Engineer: The target is an archaeal Mut7-C RNAse domain-containing protein.

Target sequence: MAELKVQGSGGYVIADLTDEQAKKADLGVGKLFLAPIGKIETEKMLKHYCNNCETEFDNPPKIQLEESPNEEVADNLILIERGQYVCEKCSGVIGEYRKFQKKGEVGSARPSG

Starting binder: NSEEFRAMVAEVAAKAKTMEQARIGASMVMHFYEKMKRAVEKAKSEKERERKRREILNLLRIEMRRFIKRIENQ

Structure prediction before any mutation:
């Protein structure tokens, strides 16, 4: 596991990622992204930066479940959960996580809302 | 605008060779969509909103091309 800077849509986190997570976060553009690695547990996030506050905090952001839309976003790709990492001070969005399932597999791993 | 991003997700997913590539590509597009929403919400004028929208769509198009090229080389 490695302590890495991981970009969100509204900031970044410093998180202790597994090698598998780090590989998923690397989209080949010189930055690591929150979006492709699913939900990171609070205990693994060490710091967060909020673009709205323009401040880095020495603690994890809050994690909030936003919705469970069950929406086909592309052929055979179902978006089943969407959540946010939010700034503890202003509640601004730092980044998002998403969970997907293959069509026909929906319901076997659906999280409780 | 939301419709445009859905079309981009469909395009990236169609070019993906695996479900994992489709998942990653969809995540990339959605990341830029959320980034645009936040930038537009923060903007103080219609001129600034239009500039930010254009800027972020440009970045998305560049990253989509890089991602698709990476898929094609694998």
């Amino acid at each position: 596991m490695a302590e890495l800077k991981v970009q969100g849509s509204g900031g970044y986190v410093i998180a202790d990622l597994t090698d598998e997570q780090a590989k998923k976060a690397d989209l080949g553009v010189g930055k690591l992204f929150l979006a492709p690695i699913g939900k990171i547990e609070t205990e693994k996030m060490l710091k967060h930066y909020c673009n709205n506050c323009e401040t880095e905090f020495d603690n994890p952001p809050k994690i909030q479940l936003e919705e469970s839309p069950n929406e086909e976003v592309a052929d055979n790709l179902i978006l089943i959960e969407r959540g946010q990492y939010v700034c503890e001070k202003c509640s601004g969005v730092i980044g998002e996580y998403r969970k997907f399932q293959k069509k026909g597999e929906v319901g076997s791993a659906r999280p409780s809302g | 605008n939301s419709e445009e991003f859905r079309a981009m997700v469909a395009e990236v997913a169609a070019k993906a060779k695996t479900m994992e590539q489709a998942r990653i590509g969809a995540s990339m597009v959605m990341h830029f969509y959320e980034k645009m929403k936040r930038a537009v919400e923060k903007a103080k004028s219609e001129k600034e909103r239009e500039r930010k929208r254009r800027e972020i769509l440009n970045l998305l198009r560049i990253e989509m091309r890089r991602f698709i090229k990476r898929i094609e080389n694998q």

Analyst: Every structure and effect on binding discussed here is computed by a prediction model, not measured.

Engineer: What does M19F+R23A+E34D do to the starting binder?

Analyst: It is predicted to improve binding greatly and becomes the current lead. On binder helix 2, Met19 touches only the target's Lys102, whereas Phe19 also reaches Leu77, Phe100, Gln101 and Ser112. Ala23 still rests against target Phe100, and Asp34 keeps the salt bridge to target Arg98. The ring's broader packing is a plausible cause, though no change is isolated.

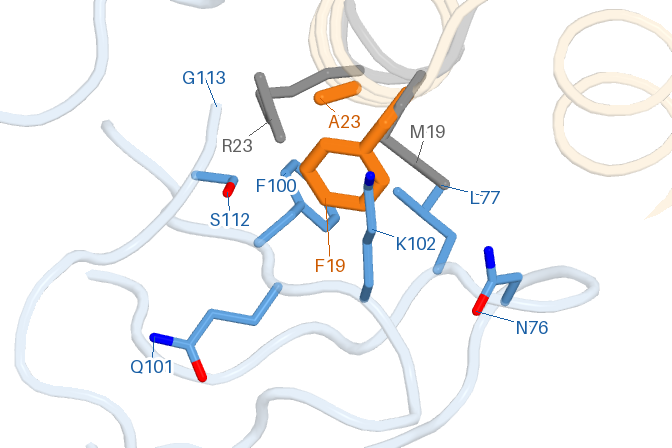
M19F and R23A near target Leu77, Phe100 and Lys102, with old side chains gray, new ones orange and target residues blue. The close-ups each come from a single predicted structure, whose polar contacts are dashed; the discussion ignores those that don't recur across predictions.

Engineer: Building on that, what about R6A+E20N+A23F?

Analyst: This step is predicted to be strongly deleterious. It removes the side chains that form salt bridges to target Glu71 and Lys24, and puts a ring where Ala23 meets target Phe100. Crowding is possible, but the binder cannot be placed reliably.

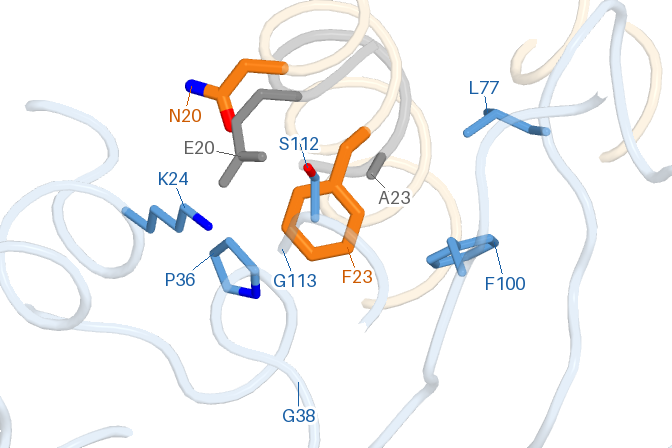
A23F and E20N with target Lys24, Pro36 and Phe100.

Engineer: And F19Y+K35Q?

Analyst: The pair is predicted to impair binding. Tyr19 gains hydrogen bonds to the target backbone from Phe100 to Lys102 but loses Ser112, while Gln35 touches target Ser9 as lysine does. The new bonds may not repay the cost of taking a hydroxyl out of water, although either change could be responsible.

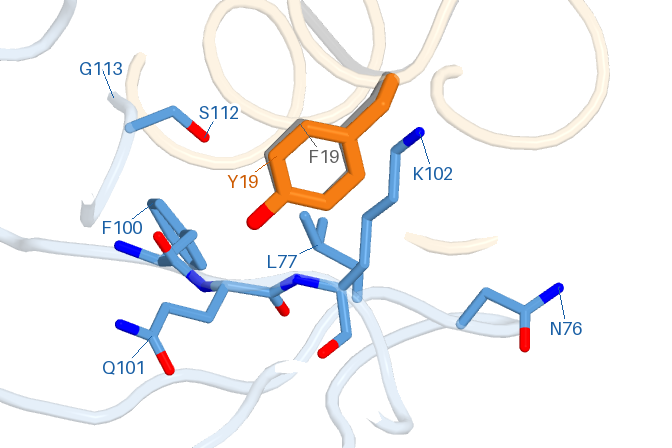
F19Y beside target Phe100, Gln101, Lys102 and Ser112.

Engineer: How does S27V fare?

Analyst: It is predicted to impair binding severely. The binder's Ser27, on helix 2, hydrogen-bonds to the backbone of target Ala35. Valine touches Ala35, Pro36 and Phe100 but cannot form that bond, suggesting that a small polar group matters more here than extra hydrophobic contact.

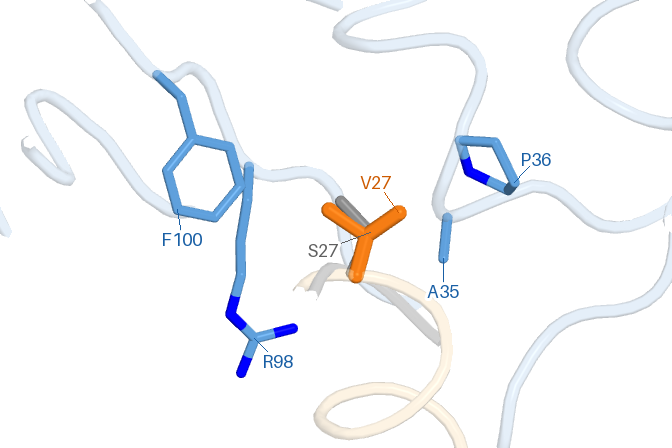
S27V among target Ala35, Pro36 and Phe100.

Engineer: What about V9I, on helix 1?

Analyst: That is predicted to be neutral, so the current lead keeps Val9. Valine sits against target Val73, while isoleucine only grazes Val73 and Ala74, so the extra carbon seems to add nothing.

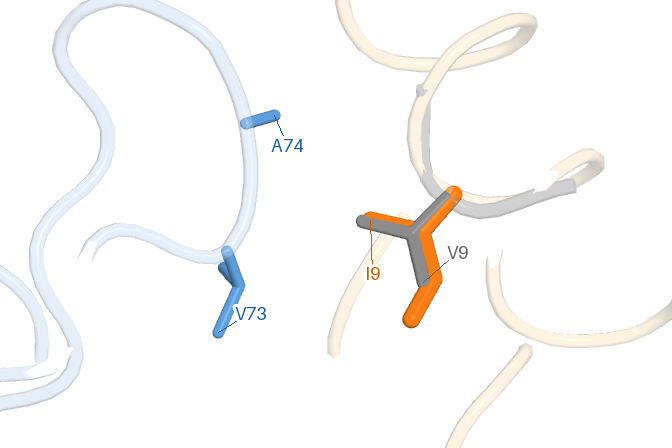
V9I opposite target Val73 and Ala74.

Engineer: And V9I+S27D+D34P?

Analyst: Together they are predicted to be highly deleterious. Asp27 pairs with target Arg98 but loses the Ala35 hydrogen bond, and Pro34 gives up its hold on target Glu96 and Arg98. Proline may also distort helix 2. Since V9I alone is neutral, the other two are the likelier causes.

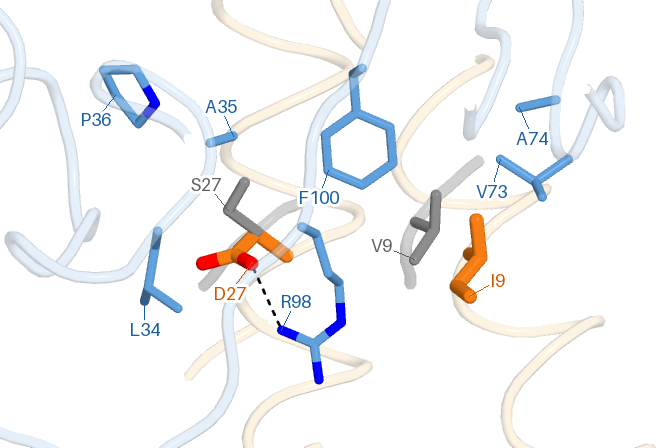
S27D and V9I with target Ala35, Val73 and Arg98.

Engineer: What happens with V9E+F19D?

Analyst: It is predicted to impair binding sharply. Val9 and Phe19 cover hydrophobic target residues, including Val73, Leu77 and Phe100, where carboxylates would probably be costly to bury. No dependable arrangement emerges to show new contacts.

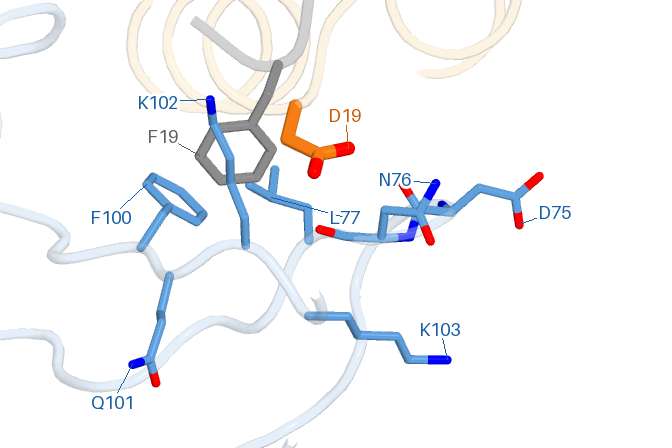
F19D near target Leu77, Phe100 and Lys102.

Engineer: What does S27F do?

Analyst: This change is predicted to be strongly deleterious. The ring reaches target Phe33, Tyr97 and Phe100, among others, but the Ala35 hydrogen bond disappears. The binder shifts, losing contacts with target Gly8, Leu27 and Glu71, so the site apparently cannot take a ring without disruption.

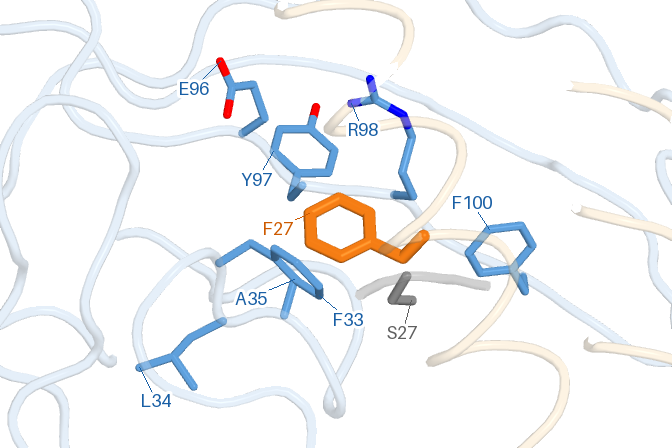
S27F among target Phe33, Ala35, Tyr97 and Phe100.

Engineer: And D34K?

Analyst: Reversing this charge is predicted to impair binding. Asp34 bridges to target Arg98, despite lying near the acidic Glu96. Lys34 loses that bridge and sits close to target Arg82, which likely repels it. The bridge from binder Arg6 to target Glu71 also goes.

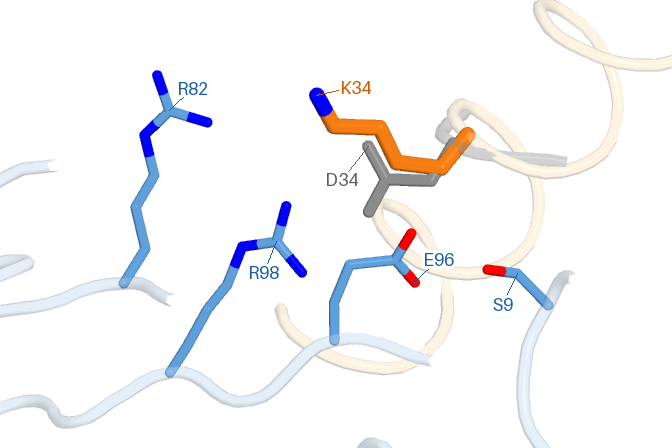
D34K with target Arg82, Glu96 and Arg98.

Engineer: How about D34N+R70H?

Analyst: It is predicted to be deleterious. Asn34 hydrogen-bonds to target Glu96 but forfeits the Arg98 salt bridge. On helix 3, Arg70 lies against target Leu27 and bonds to its backbone, whereas the shorter His70 hardly reaches it. Either loss could matter.

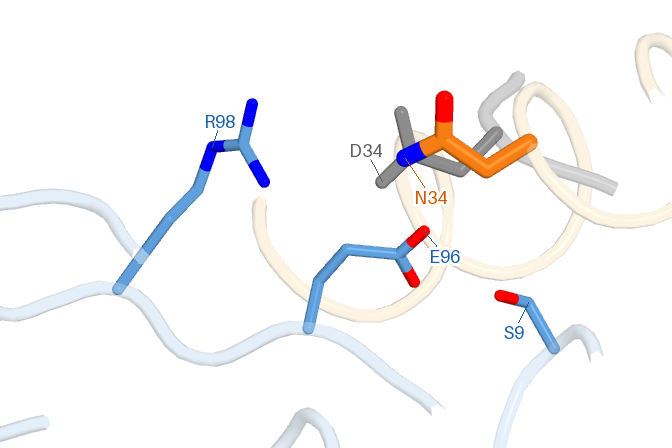
D34N beside target Glu96 and Arg98.

Engineer: What comes of A13Y+F19N+E20Y?

Analyst: This step is predicted to impair binding greatly. It removes the Phe19 ring and Glu20's salt bridge to target Lys24, and adds bulk where Ala13 skims target Ala74. The resulting complex is too uncertain for contacts to explain the outcome.

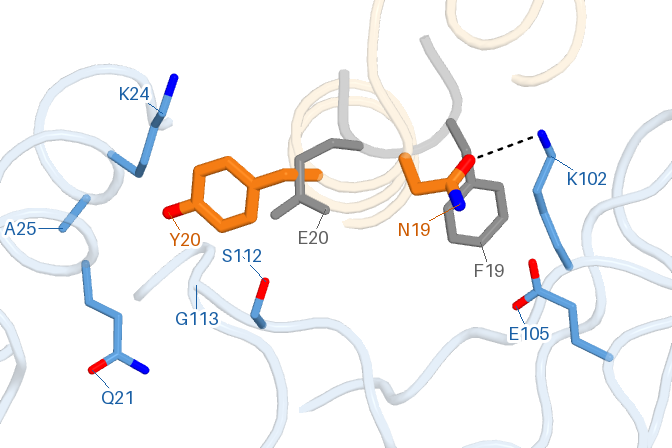
F19N and E20Y near target Lys24, Lys102 and Ser112.

Engineer: And F19Y+H31L?

Analyst: The combination is predicted to be very deleterious. Tyr19 again trades target Ser112 for backbone hydrogen bonds. On helix 2, His31 touches target Gly8, Ser9, Phe33 and Ala35, while Leu31 keeps only Ser9 and Ala35. The drop exceeds that of F19Y+K35Q, hinting that histidine's flat, polar ring fits better here.

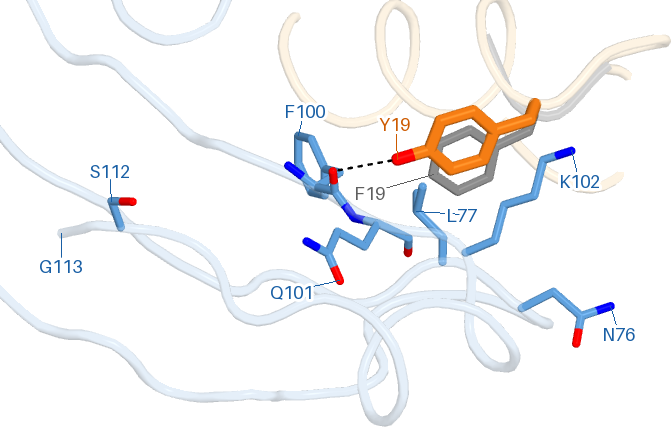
F19Y with target Leu77, Phe100 and Gln101.

Engineer: What about A10L+F19I+R70M?

Analyst: It is predicted to impair binding. Leu10 settles against target Ala74, but Ile19 loses target Phe100, Gln101 and Ser112 while picking up Asn76, and Met70 lets go of target Leu27. The losses seem to outweigh the gains.

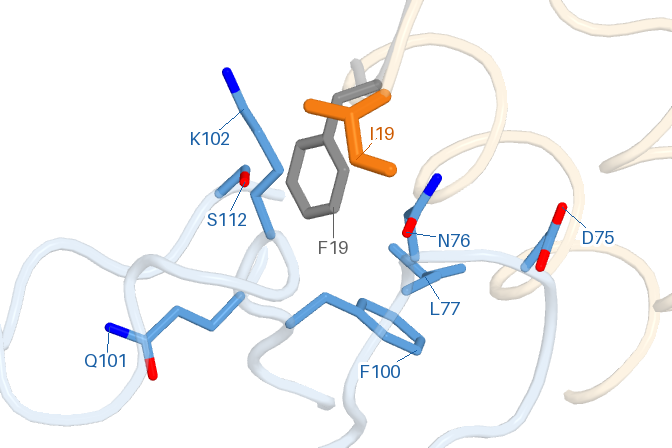
F19I near target Asn76, Leu77 and Lys102.

Engineer: How does A10K fare?

Analyst: It is predicted to improve binding and joins the current lead. On helix 1, Ala10 scarcely reaches target Ala74, whereas Lys10 lies against it. No salt bridge appears, so the benefit may come from packing by lysine's long hydrocarbon stem.

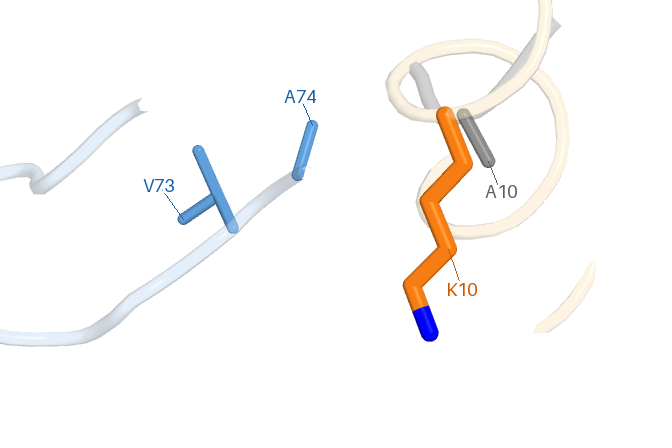
A10K opposite target Val73 and Ala74.

Engineer: And F5Y+F19M+S27D on that design?

Analyst: This is predicted to be deleterious. Binder position 5 makes no lasting contact either way. Met19 loses target Phe100, Gln101 and Ser112, and Asp27 exchanges the hydrogen bond to target Ala35 for an Arg98 salt bridge. New helix 3 contacts with target Gly28 and Val29 apparently do not compensate.

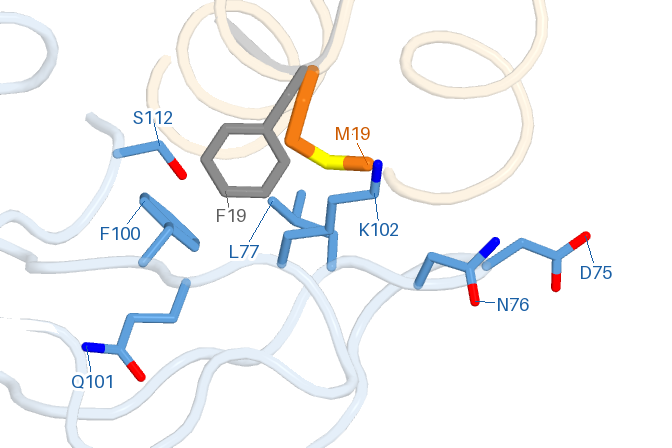
F19M beside target Asn76, Leu77 and Lys102.

Engineer: What does L60A+F67L do?

Analyst: The pair is predicted to be beneficial, and both helix 3 changes enter the current lead. Leu67 meets target Leu27, which Phe67 does not steadily touch, while position 60 stays out of regular contact. Binder Ile24, Ser27 and His31 gain target Leu27, Leu34 and Leu32 respectively, though some contacts with target Asp26, Val29 and Phe33 go. The helices may settle more favorably, but neither change can be credited alone.

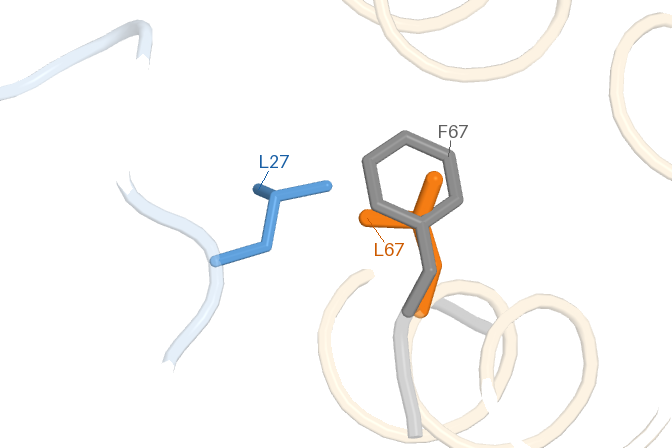
F67L next to target Leu27.

Engineer: And R38V+K42N?

Analyst: It is predicted to impair binding. The binder's Arg38 lies against target Ser9 and Val93 and bridges to Glu96, whereas the short, uncharged Val38 only brushes Ser9 and Gly10. Binder position 42 makes marginal contact either way, so losing arginine is the likelier cause.

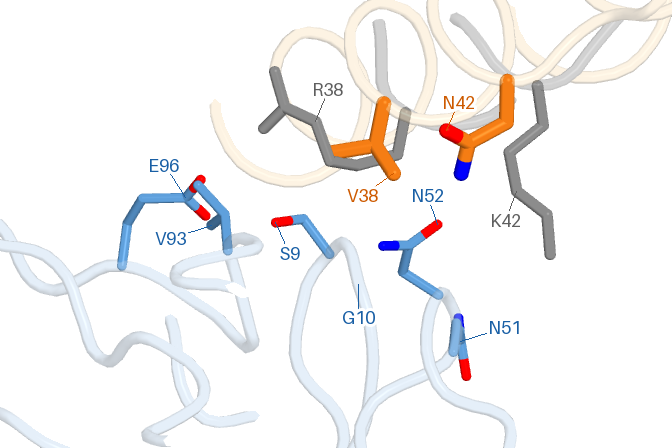
R38V and K42N with target Ser9, Asn52, Val93 and Glu96.

Engineer: Which design comes out best overall?

Analyst: The one carrying A10K+M19F+R23A+E34D+L60A+F67L, which is predicted to bind far better than the start, with a confidently modelled interface.

Its sequence: NSEEFRAMVKEVAAKAKTFEQAAIGASMVMHFYDKMKRAVEKAKSEKERERKRREILNLARIEMRRLIKRIENQ

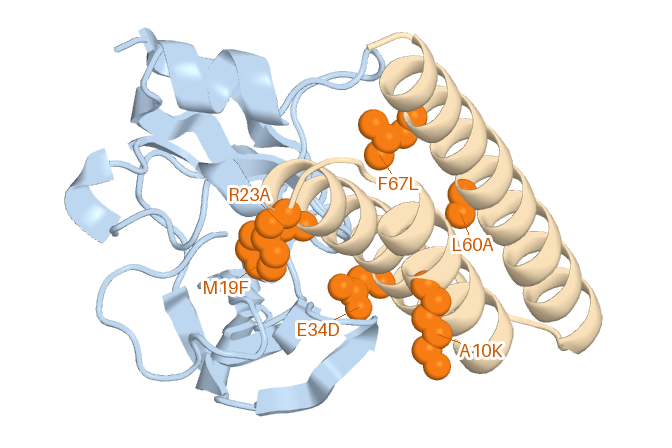
The whole final complex, with the target pale blue, the binder pale orange and side chains that differ from the start as orange spheres.

Engineer: So what does this target want from a binder?

Analyst: The predictions favor an interface carried by helix 2: phenylalanine at 19 against target Leu77 and Phe100, a small residue at 23, serine at 27 bonding to the target's Ala35 backbone, and probably histidine at 31. Binder Glu20, Asp34 and Arg38 supply charges that complement target Lys24, Arg98 and Glu96 respectively. On the flanks, valine or isoleucine at 9 and lysine at 10 face target Val73 and Ala74, while Leu67 and Arg70 hold target Leu27.

They disfavor larger hydrophobic residues at 27 and a positive charge at 34. Less certainly, since those changes come in combinations, they also argue against replacing Phe19, putting proline in helix 2, or giving up Arg38 or Arg70.